This site asks a binder to satisfy two kinds of surface at once. The target, a carboxymuconolactone decarboxylase-like domain-containing protein from Betaproteobacteria, presents mostly helices here. Leucine, isoleucine, alanine and tyrosine side chains offer nonpolar and aromatic surface, while arginines, lysines and a few acids sit close by and call for charged or polar partners. A side chain that suits one patch may be a poor fit a turn away. The binder is a minibinder of 66 residues.

Every structure and every outcome described here is computed, not measured in a laboratory.

Target sequence: MAVLSPVDPASDPELKKVYDEIAASRGWISNAMQSLANAPEGLRRFAHFGDYVRYHTALTERVRELVIVTVGQKVRYAATHHAGLAIQAGIPKEAVDEILAGKVPAALPDSERMVVRYVLEFVSSDSVSDDTFTEMRKHYGERSITDVTLLAAYYLAYGTMIKCLRVELESKDKLDVELRWQKAQAEKA

Starting binder sequence: QKFPSEEREAEYEKYLREVLAVFFEYSGYTEETQELMIEVLFAMAPNFESLADYREFVLRQLSNLI

This is the structural model for those sequences.
């Protein structure tokens, strides 16, 4: 059970506006996003950061999913949705499973192995080593290294908040209502 | 809102079910919720003129769950 009280957006116009903005961008408001609803402006800014890392980086789909899955080694909730997405982006299942075990998989190109190594150090250490930065720079410009860092930080923060606030996966009843509403809209189109 | 052929419809459904099987392997959703997700995402399939566009839509919707 989540530890913070839910907020009814019908009773808070500021929250309602924030929810409308998130839904317009993403289609719905996840339980994780709702757990931040007691601070609507904070939620809005966190969601805007999320939009950047999801949609506006210089990273490829493969690299984005590698970063998120690797953060999932530390904060498991990120892995529950993104392990399968990484496989769909072309990452071998064996590589995904090795990443979740805290290892740099052998079956990836050097450039992608270095992203995994970078992110493992990022989530597990006081710092990323000079050797790892040297290897990253062989494959990525500073914009891409910055984007990897922002994406990893976003999902580490998000996964940590989900864990600490005891956010649950969307309940069947809530997800069913949302999915049935979306289906009805699609059939009207 | 209709597929131009039964062949196109079968192609999109097969793709969707294969993608979601991989996705659900790691998720915690019940079988009932899985079937509802298939139903909702497939209802959108006729709106896409190519499988590539439909794939992009499906993956974006799944990514937006977290």
């Amino acid at each position: 059970m989540a530890v913070l009280s839910p907020v009814d957006p019908a009773s808070d116009p500021e929250l309602k506006k924030v929810y409308d903005e998130i839904a317009a961008s993403r289609g719905w408001i996840s339980n994780a996003m709702q757990s931040l609803a007691n601070a609507p402006e904070g939620l809005r800014r966190f969601a805007h950061f999320g939009d950047y890392v999801r949609y506006h980086t210089a990273l490829t789909e493969r690299v984005r999913e590698l970063v998120i899955v690797t953060v999932g080694q530390k904060v498991r909730y990120a892995a529950t949705h993104h392990a399968g997405l990484a496989i769909q982006a072309g990452i071998p299942k064996e590589a995904v499973d090795e990443i979740l075990a805290g290892k740099v998989p052998a079956a990836l190109p050097d450039s992608e192995r270095m992203v995994v190594r970078y992110v493992l150090e990022f989530v597990s250490s006081d710092s990323v080593s000079d050797d790892t930065f040297t290897e990253m720079r062989k494959h990525y410009g500073e914009r891409s290294i910055t984007d990897v860092t922002l994406l990893a930080a976003y999902y580490l923060a998000y996964g940590t908040m989900i864990k600490c606030l005891r956010v649950e996966l969307e309940s069947k009843d809530k997800l069913d209502v949302e999915l049935r509403w979306q289906k009805a809209q699609a059939e009207k189109a | 809102q209709k597929f131009p052929s039964e062949e196109r419809e079968a192609e999109y459904e097969k793709y969707l079910r294969e993608v979601l099987a991989v996705f659900f392997e790691y998720s915690g959703y019940t079988e009932e919720t899985q079937e509802l997700m298939i139903e909702v995402l497939f209802a959108m399939a006729p709106n896409f003129e190519s499988l590539a566009d439909y794939r992009e839509f499906v993956l974006r919707q799944l990514s937006n769950l977290i």

## Round 1: p.Leu41Phe/p.Ile66Met

The edits are p.Leu41Phe, in the binder's helix 2, and p.Ile66Met, in the loop at its C-terminal end. The pair is expected to be a far stronger binder than the start, and it becomes the running best. The start has no confidently modelled interface, so there are no old contacts to compare. In the new model, Phe41 makes no lasting contact with the target. Met66 hydrogen-bonds through its backbone to the target's Arg54 and Tyr155, and its side chain lies against Tyr77, Ala78, His81, Tyr155, Tyr158 and Ile162. A long nonpolar side chain probably suits that cluster, though the two edits are not separated.

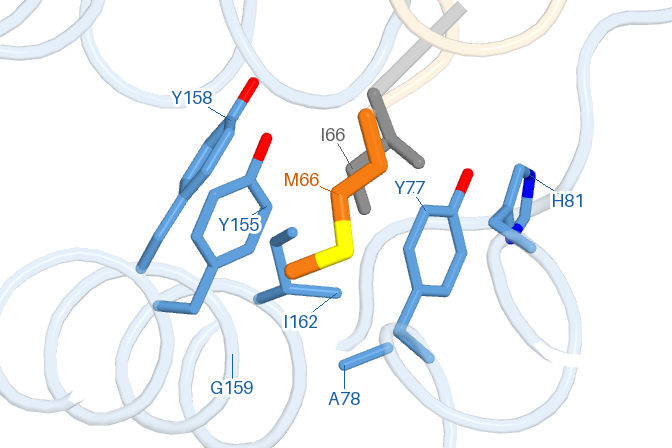
Close-up of p.Ile66Met, with the old side chain gray, the new one orange, and target residues Tyr77, Ala78, His81, Tyr155, Tyr158, Gly159 and Ile162 in blue. Only one of the repeated predictions is pictured each time, with dashes for its possible hydrogen bonds; some don't hold up in repeat predictions, and the text doesn't count them.

## Round 2: p.Arg55Gln/p.Arg60Trp

Both edits, p.Arg55Gln and p.Arg60Trp, fall in the binder's helix 3. Together they score below the running best, which stays as it is. Arg55 hydrogen-bonds to the backbone of the target's Gln88; Gln55 reaches nothing steadily. Arg60 hydrogen-bonds to the backbone of Ser25 and touches Tyr55, whereas Trp60 touches only Arg26. The loss of polar contacts may explain the drop, but the pair leaves the share of each edit open.

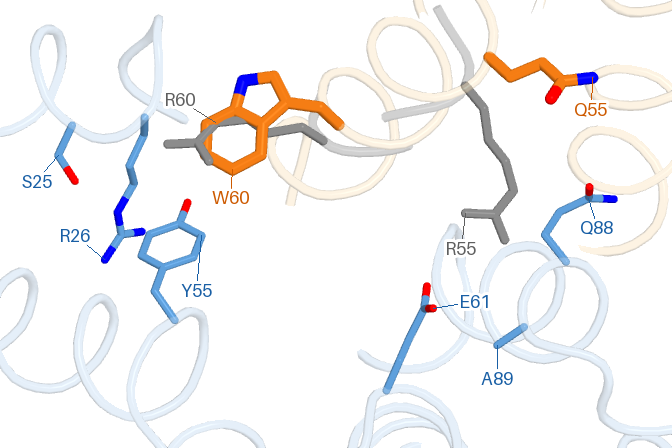
Close-up of p.Arg60Trp and p.Arg55Gln, with target residues Ser25, Arg26, Tyr55, Glu61, Gln88 and Ala89 drawn.

## Round 3: p.Thr33Glu/p.Met66Ile

This round joins p.Thr33Glu, in helix 2, to p.Met66Ile, in the C-terminal loop. Predicted binding is far weaker, and the running best is kept. Thr33 only grazes the target's Lys172 and Leu175, and Glu33 leans on Leu169 instead. Ile66 keeps the backbone hydrogen bond to Arg54 but loses the one to Tyr155. Its side chain still meets Tyr77 and His81 and gains His82, while Ala78, Tyr155, Tyr158 and Ile162 are given up. Isoleucine is shorter than methionine and probably covers less of this cluster, although Glu33 may also contribute.

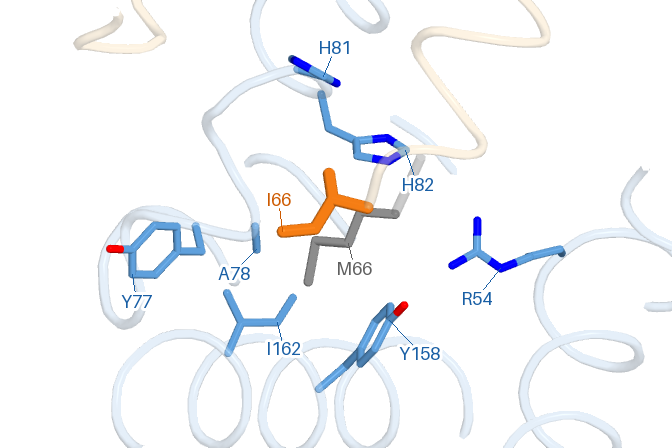
Close-up of p.Met66Ile, with target residues Arg54, Tyr77, Ala78, His81, His82, Tyr158 and Ile162 drawn.

## Round 4: p.Ala43Glu

A single edit, p.Ala43Glu, changes the middle of helix 2. It is expected to be a far stronger binder and is carried forward as the new running best. Ala43 makes no lasting contact with the target. Glu43 forms a salt bridge with Arg180 and rests against Lys183. Elsewhere, the binder's Gln61 gains contact with Trp28, including a backbone hydrogen bond. A longer, polar side chain likely suits this basic patch better than alanine's small methyl group.

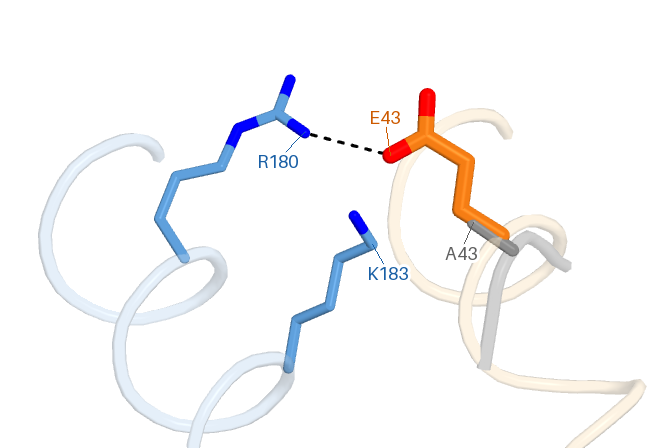
Close-up of p.Ala43Glu, with target residues Arg180 and Lys183 drawn.

## Round 5: p.Val19Ile/p.Val22Asp

Two helix 1 edits, p.Val19Ile and p.Val22Asp, are made together. The result scores above the running best, by a clear margin, and replaces it. Residue 19 touches the target's Gln88 before and after. Val22 lies against Gly84 and Ile87; Asp22 keeps Gly84, gives up Ile87 and gains a hydrogen bond to Gln88. That new polar contact is a plausible source of the gain, but Met37 also picks up contacts with Leu175 and Leu179, and the edits are not tested apart.

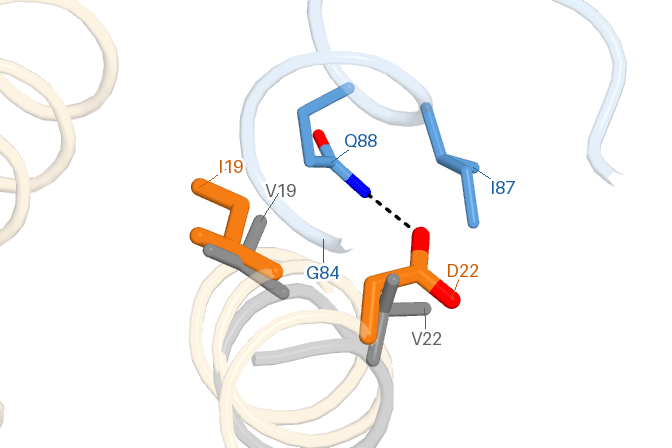
Close-up of p.Val22Asp and p.Val19Ile, with target residues Gly84, Ile87 and Gln88 drawn.

## Round 6: p.Arg55Leu

Here p.Arg55Leu is tried alone in helix 3. Predicted binding is essentially unchanged, and the edit is not carried forward. Arg55's hydrogen bond to the backbone of the target's Gln88 disappears, and Leu55 makes no lasting contact in its place. The bond therefore seems to add little to the prediction.

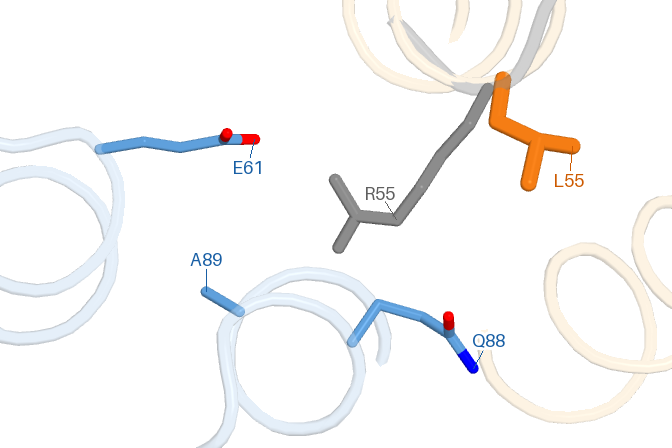
Close-up of p.Arg55Leu, with target residues Glu61, Gln88 and Ala89 drawn.

## Round 7: p.Asp22Phe/p.Arg60Tyr

The edits are p.Asp22Phe in helix 1 and p.Arg60Tyr in helix 3. This version is expected to be a far weaker binder, so the running best stands. Phe22 loses Gly84 and the hydrogen bond to Gln88, and lies against the target's Ile87 and Lys93 instead. Tyr60 keeps both of Arg60's contacts, the hydrogen bond to the backbone of Ser25 and the touch on Tyr55. The listed losses thus point toward residue 22, where a nonpolar ring cannot replace the polar contact, but the pairing prevents a firm assignment.

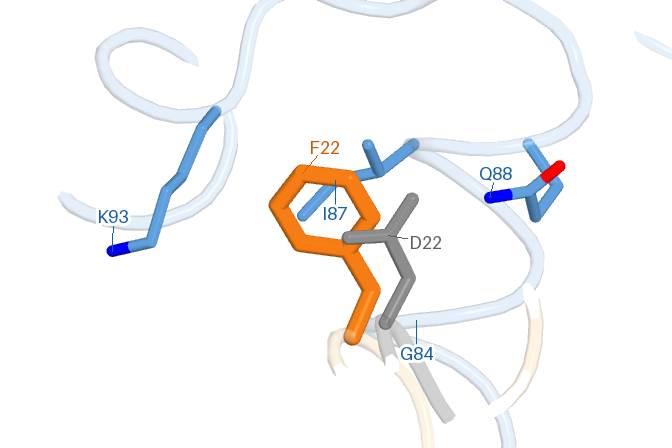
Close-up of p.Asp22Phe, with target residues Gly84, Ile87, Gln88 and Lys93 drawn.

## Round 8: p.Glu43Gln/p.Arg55Thr

Helix 2 receives p.Glu43Gln and helix 3 receives p.Arg55Thr. The pair scores level with the running best, which is retained. Glu43 has salt bridges with the target's Arg180 and Lys183; Gln43 has neither, yet still rests against Lys183. Thr55 loses the hydrogen bond to the backbone of Gln88. Glutamine is similar in size to glutamate and stays polar, which may be enough here, so a negative charge at 43 is not clearly required.

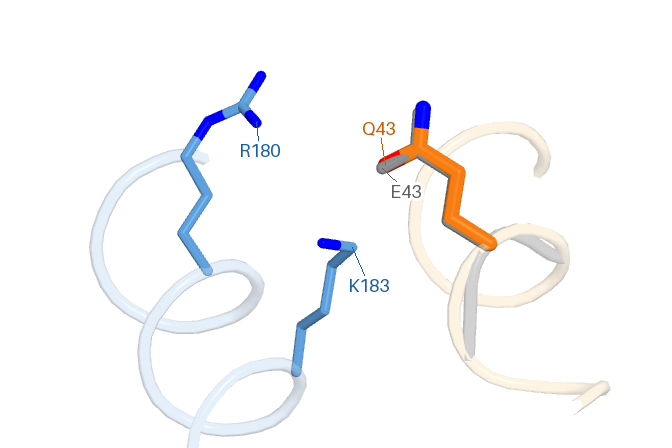
Close-up of p.Glu43Gln, with target residues Arg180 and Lys183 drawn.

## Round 9: p.Arg55His/p.Leu59Ile

Both edits, p.Arg55His and p.Leu59Ile, sit in helix 3. Predicted binding is much weaker, and the running best remains. His55 only brushes the target's Gln88, without Arg55's hydrogen bond. Ile59 keeps Leu59's contact with Gln88 and adds Leu85. These local changes do not account for so large a drop. Farther off, Glu43 loses its salt bridge with Lys183 and Gln61 its hydrogen bond to the backbone of Arg26, but why is unclear.

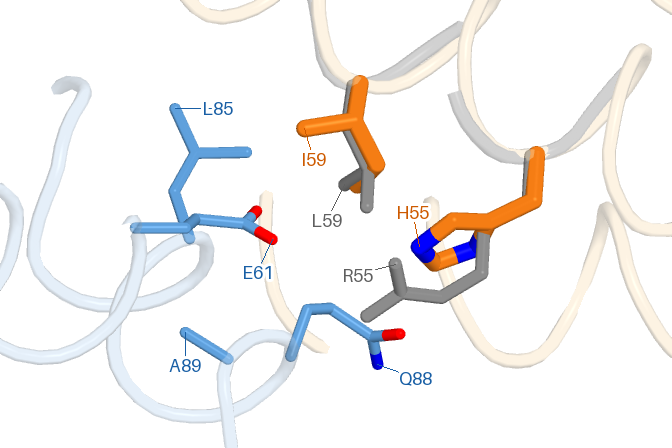
Close-up of p.Leu59Ile and p.Arg55His, with target residues Glu61, Leu85, Gln88 and Ala89 drawn.

## Round 10: p.Met66Asp

The C-terminal residue changes alone, as p.Met66Asp. It scores far below the running best and is set aside. Asp66 gains salt bridges with the target's Arg26 and Arg54 and a hydrogen bond to Tyr158. It loses both backbone hydrogen bonds and, apart from Tyr158, all of Met66's side-chain contacts: Tyr77, Ala78, His81, His82, Tyr155 and Ile162. A short, charged side chain is probably a poor substitute for methionine in this largely nonpolar and aromatic cluster, even with arginines nearby.

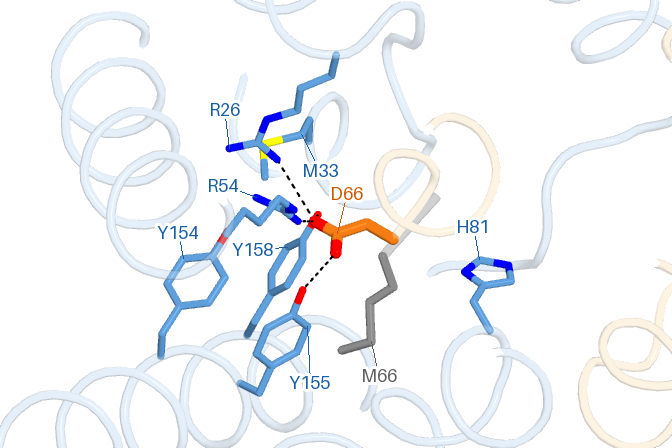
Close-up of p.Met66Asp, with target residues Arg26, Met33, Arg54, His81, Tyr154, Tyr155 and Tyr158 drawn.

## Round 11: p.Glu43Ala/p.Met66Arg

This round combines p.Glu43Ala in helix 2 with p.Met66Arg in the C-terminal loop. The pair is expected to be a far weaker binder, and the running best does not change. Ala43 still touches the target's Lys183 but has no salt bridge. Arg66 keeps the backbone hydrogen bonds to Arg54 and Tyr155, adds a hydrogen bond to Thr80 and a salt bridge with Glu170, and loses side-chain contact with Ala78, His82, Tyr155, Tyr158 and Ile162. Losing nonpolar contact at 66 may matter, but either edit could be responsible.

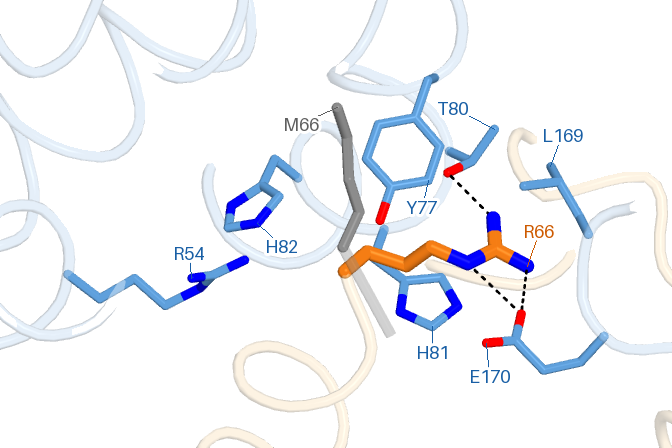
Close-up of p.Met66Arg, with target residues Arg54, Tyr77, Thr80, His81, His82, Leu169 and Glu170 drawn.

## Round 12: p.Phe23Ala

One helix 1 edit, p.Phe23Ala, is tested by itself. Predicted binding falls a long way, and the running best is kept. Phe23 rests against the target's His81 and Leu85. Ala23 reaches neither and only skims Thr80 and Gly84. The simplest inference is that alanine is too small to replace the aromatic ring's contacts.

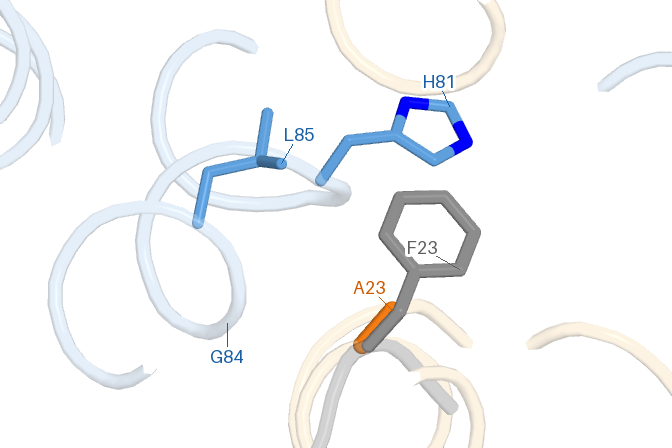
Close-up of p.Phe23Ala, with target residues His81, Gly84 and Leu85 drawn.

## Round 13: p.Met37Ala/p.Glu39Asp

In helix 2, p.Met37Ala is paired with p.Glu39Asp. Together they score far below the running best, which is unchanged. Met37 lies against the target's Leu175 and Leu179; Ala37 loses the first and just grazes the second. Glu39 has only slight contact with Arg180, and Asp39 has none that lasts. The larger loss is at 37, where a small side chain probably covers too little nonpolar surface, though the edits are not separated.

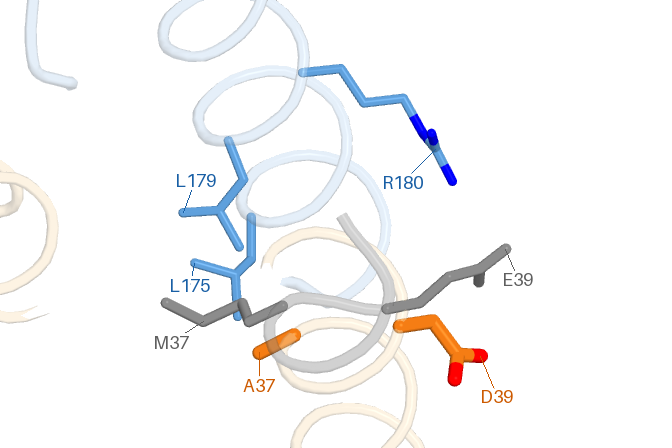
Close-up of p.Met37Ala and p.Glu39Asp, with target residues Leu175, Leu179 and Arg180 drawn.

## Round 14: p.Met44Asn/p.Asn47Phe

Further along helix 2, the edits are p.Met44Asn and p.Asn47Phe. The pair is expected to be a much weaker binder and is not adopted. Met44 touches the target's Leu179, Gln182 and Lys183, of which Asn44 keeps only Lys183. Asn47 lies against Ala186 and Glu187, while Phe47 makes no steady contact. Asparagine is shorter and more polar than methionine, so it likely serves Leu179 less well, but both positions lose contacts.

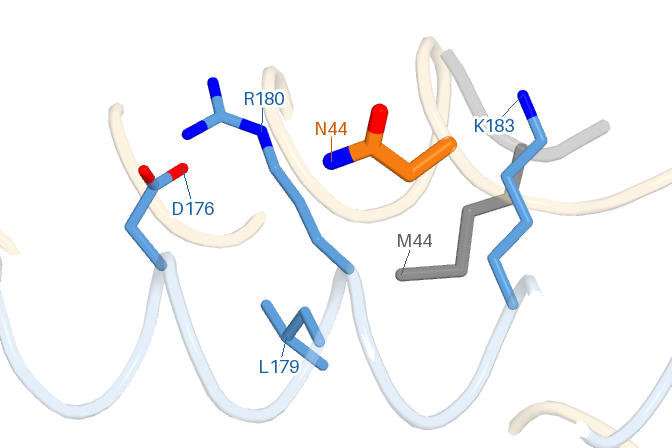
Close-up of p.Met44Asn, with the old binder laid onto the new pose and target residues Asp176, Leu179, Arg180 and Lys183 drawn.

## Round 15: p.Arg60Ile/p.Asn64Trp

Helix 3 takes both p.Arg60Ile and p.Asn64Trp. The combination scores below the running best, a plain loss, and is dropped. Ile60 has neither Arg60's hydrogen bond to the backbone of Ser25 nor its contact with Tyr55. Trp64 touches the target's Arg26, Gly27 and Trp28 and keeps a hydrogen bond to Tyr55, but loses those to Arg54 and the backbone of Arg26. Bulkier contact probably does not make up for the lost polar ones.

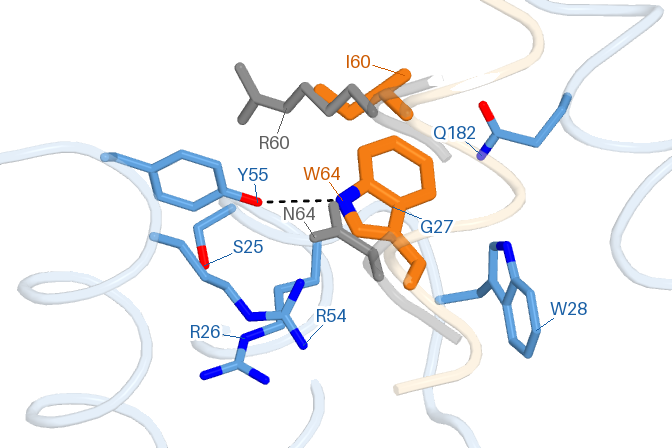
Close-up of p.Asn64Trp and p.Arg60Ile, with target residues Ser25, Arg26, Gly27, Trp28, Arg54, Tyr55 and Gln182 drawn.

## What this target wants from a binder

The overall best is the design from Round 5, which carries p.Val19Ile/p.Val22Asp/p.Leu41Phe/p.Ala43Glu/p.Ile66Met and is predicted to bind far more strongly than the start.

Final binder sequence: QKFPSEEREAEYEKYLREILADFFEYSGYTEETQELMIEVFFEMAPNFESLADYREFVLRQLSNLM

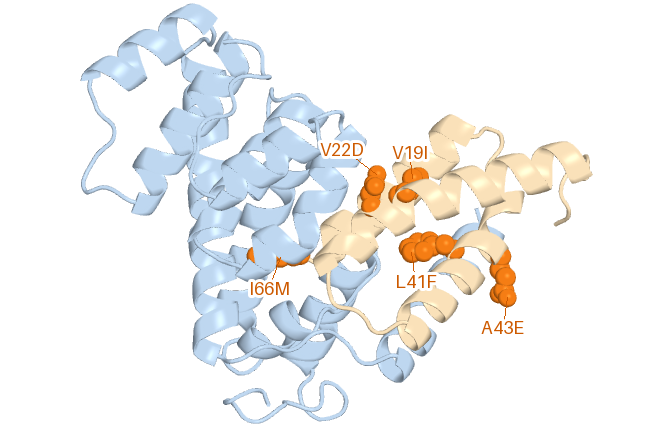
The whole final complex, with the target pale blue, the binder pale orange, and the side chains that differ from the start shown as orange spheres.

The predictions favor a long nonpolar side chain at binder position 66, facing the target's Tyr77, Ala78, Tyr155, Tyr158 and Ile162. Methionine does best there: aspartate alone is much worse, and isoleucine and arginine fare badly in pairs. They also favor an aromatic ring at 23, against His81 and Leu85, where alanine alone costs a great deal.

Along helix 2, methionines at 37 and 44 cover the nonpolar surface around Leu179. Cutting either down coincides with a large loss, though always beside a second edit. At 43, near Arg180 and Lys183, a longer polar side chain is favored over alanine; glutamate is the clear gain, and glutamine appears to hold level.

At 22, the predictions lean toward a small polar residue that can hydrogen-bond to Gln88, and away from phenylalanine. At 60 and 64, they lean toward keeping arginine and asparagine, with their polar contacts to the Ser25–Arg26 stretch and Tyr55. All three lessons rest on paired edits. Position 55 looks tolerant, since leucine changes little, although histidine appears in a pair that does poorly.

What to avoid, then, is trimming the nonpolar side chains that cover the target's leucines and tyrosines, placing charge at 66, or trading polar contacts for bulk alone.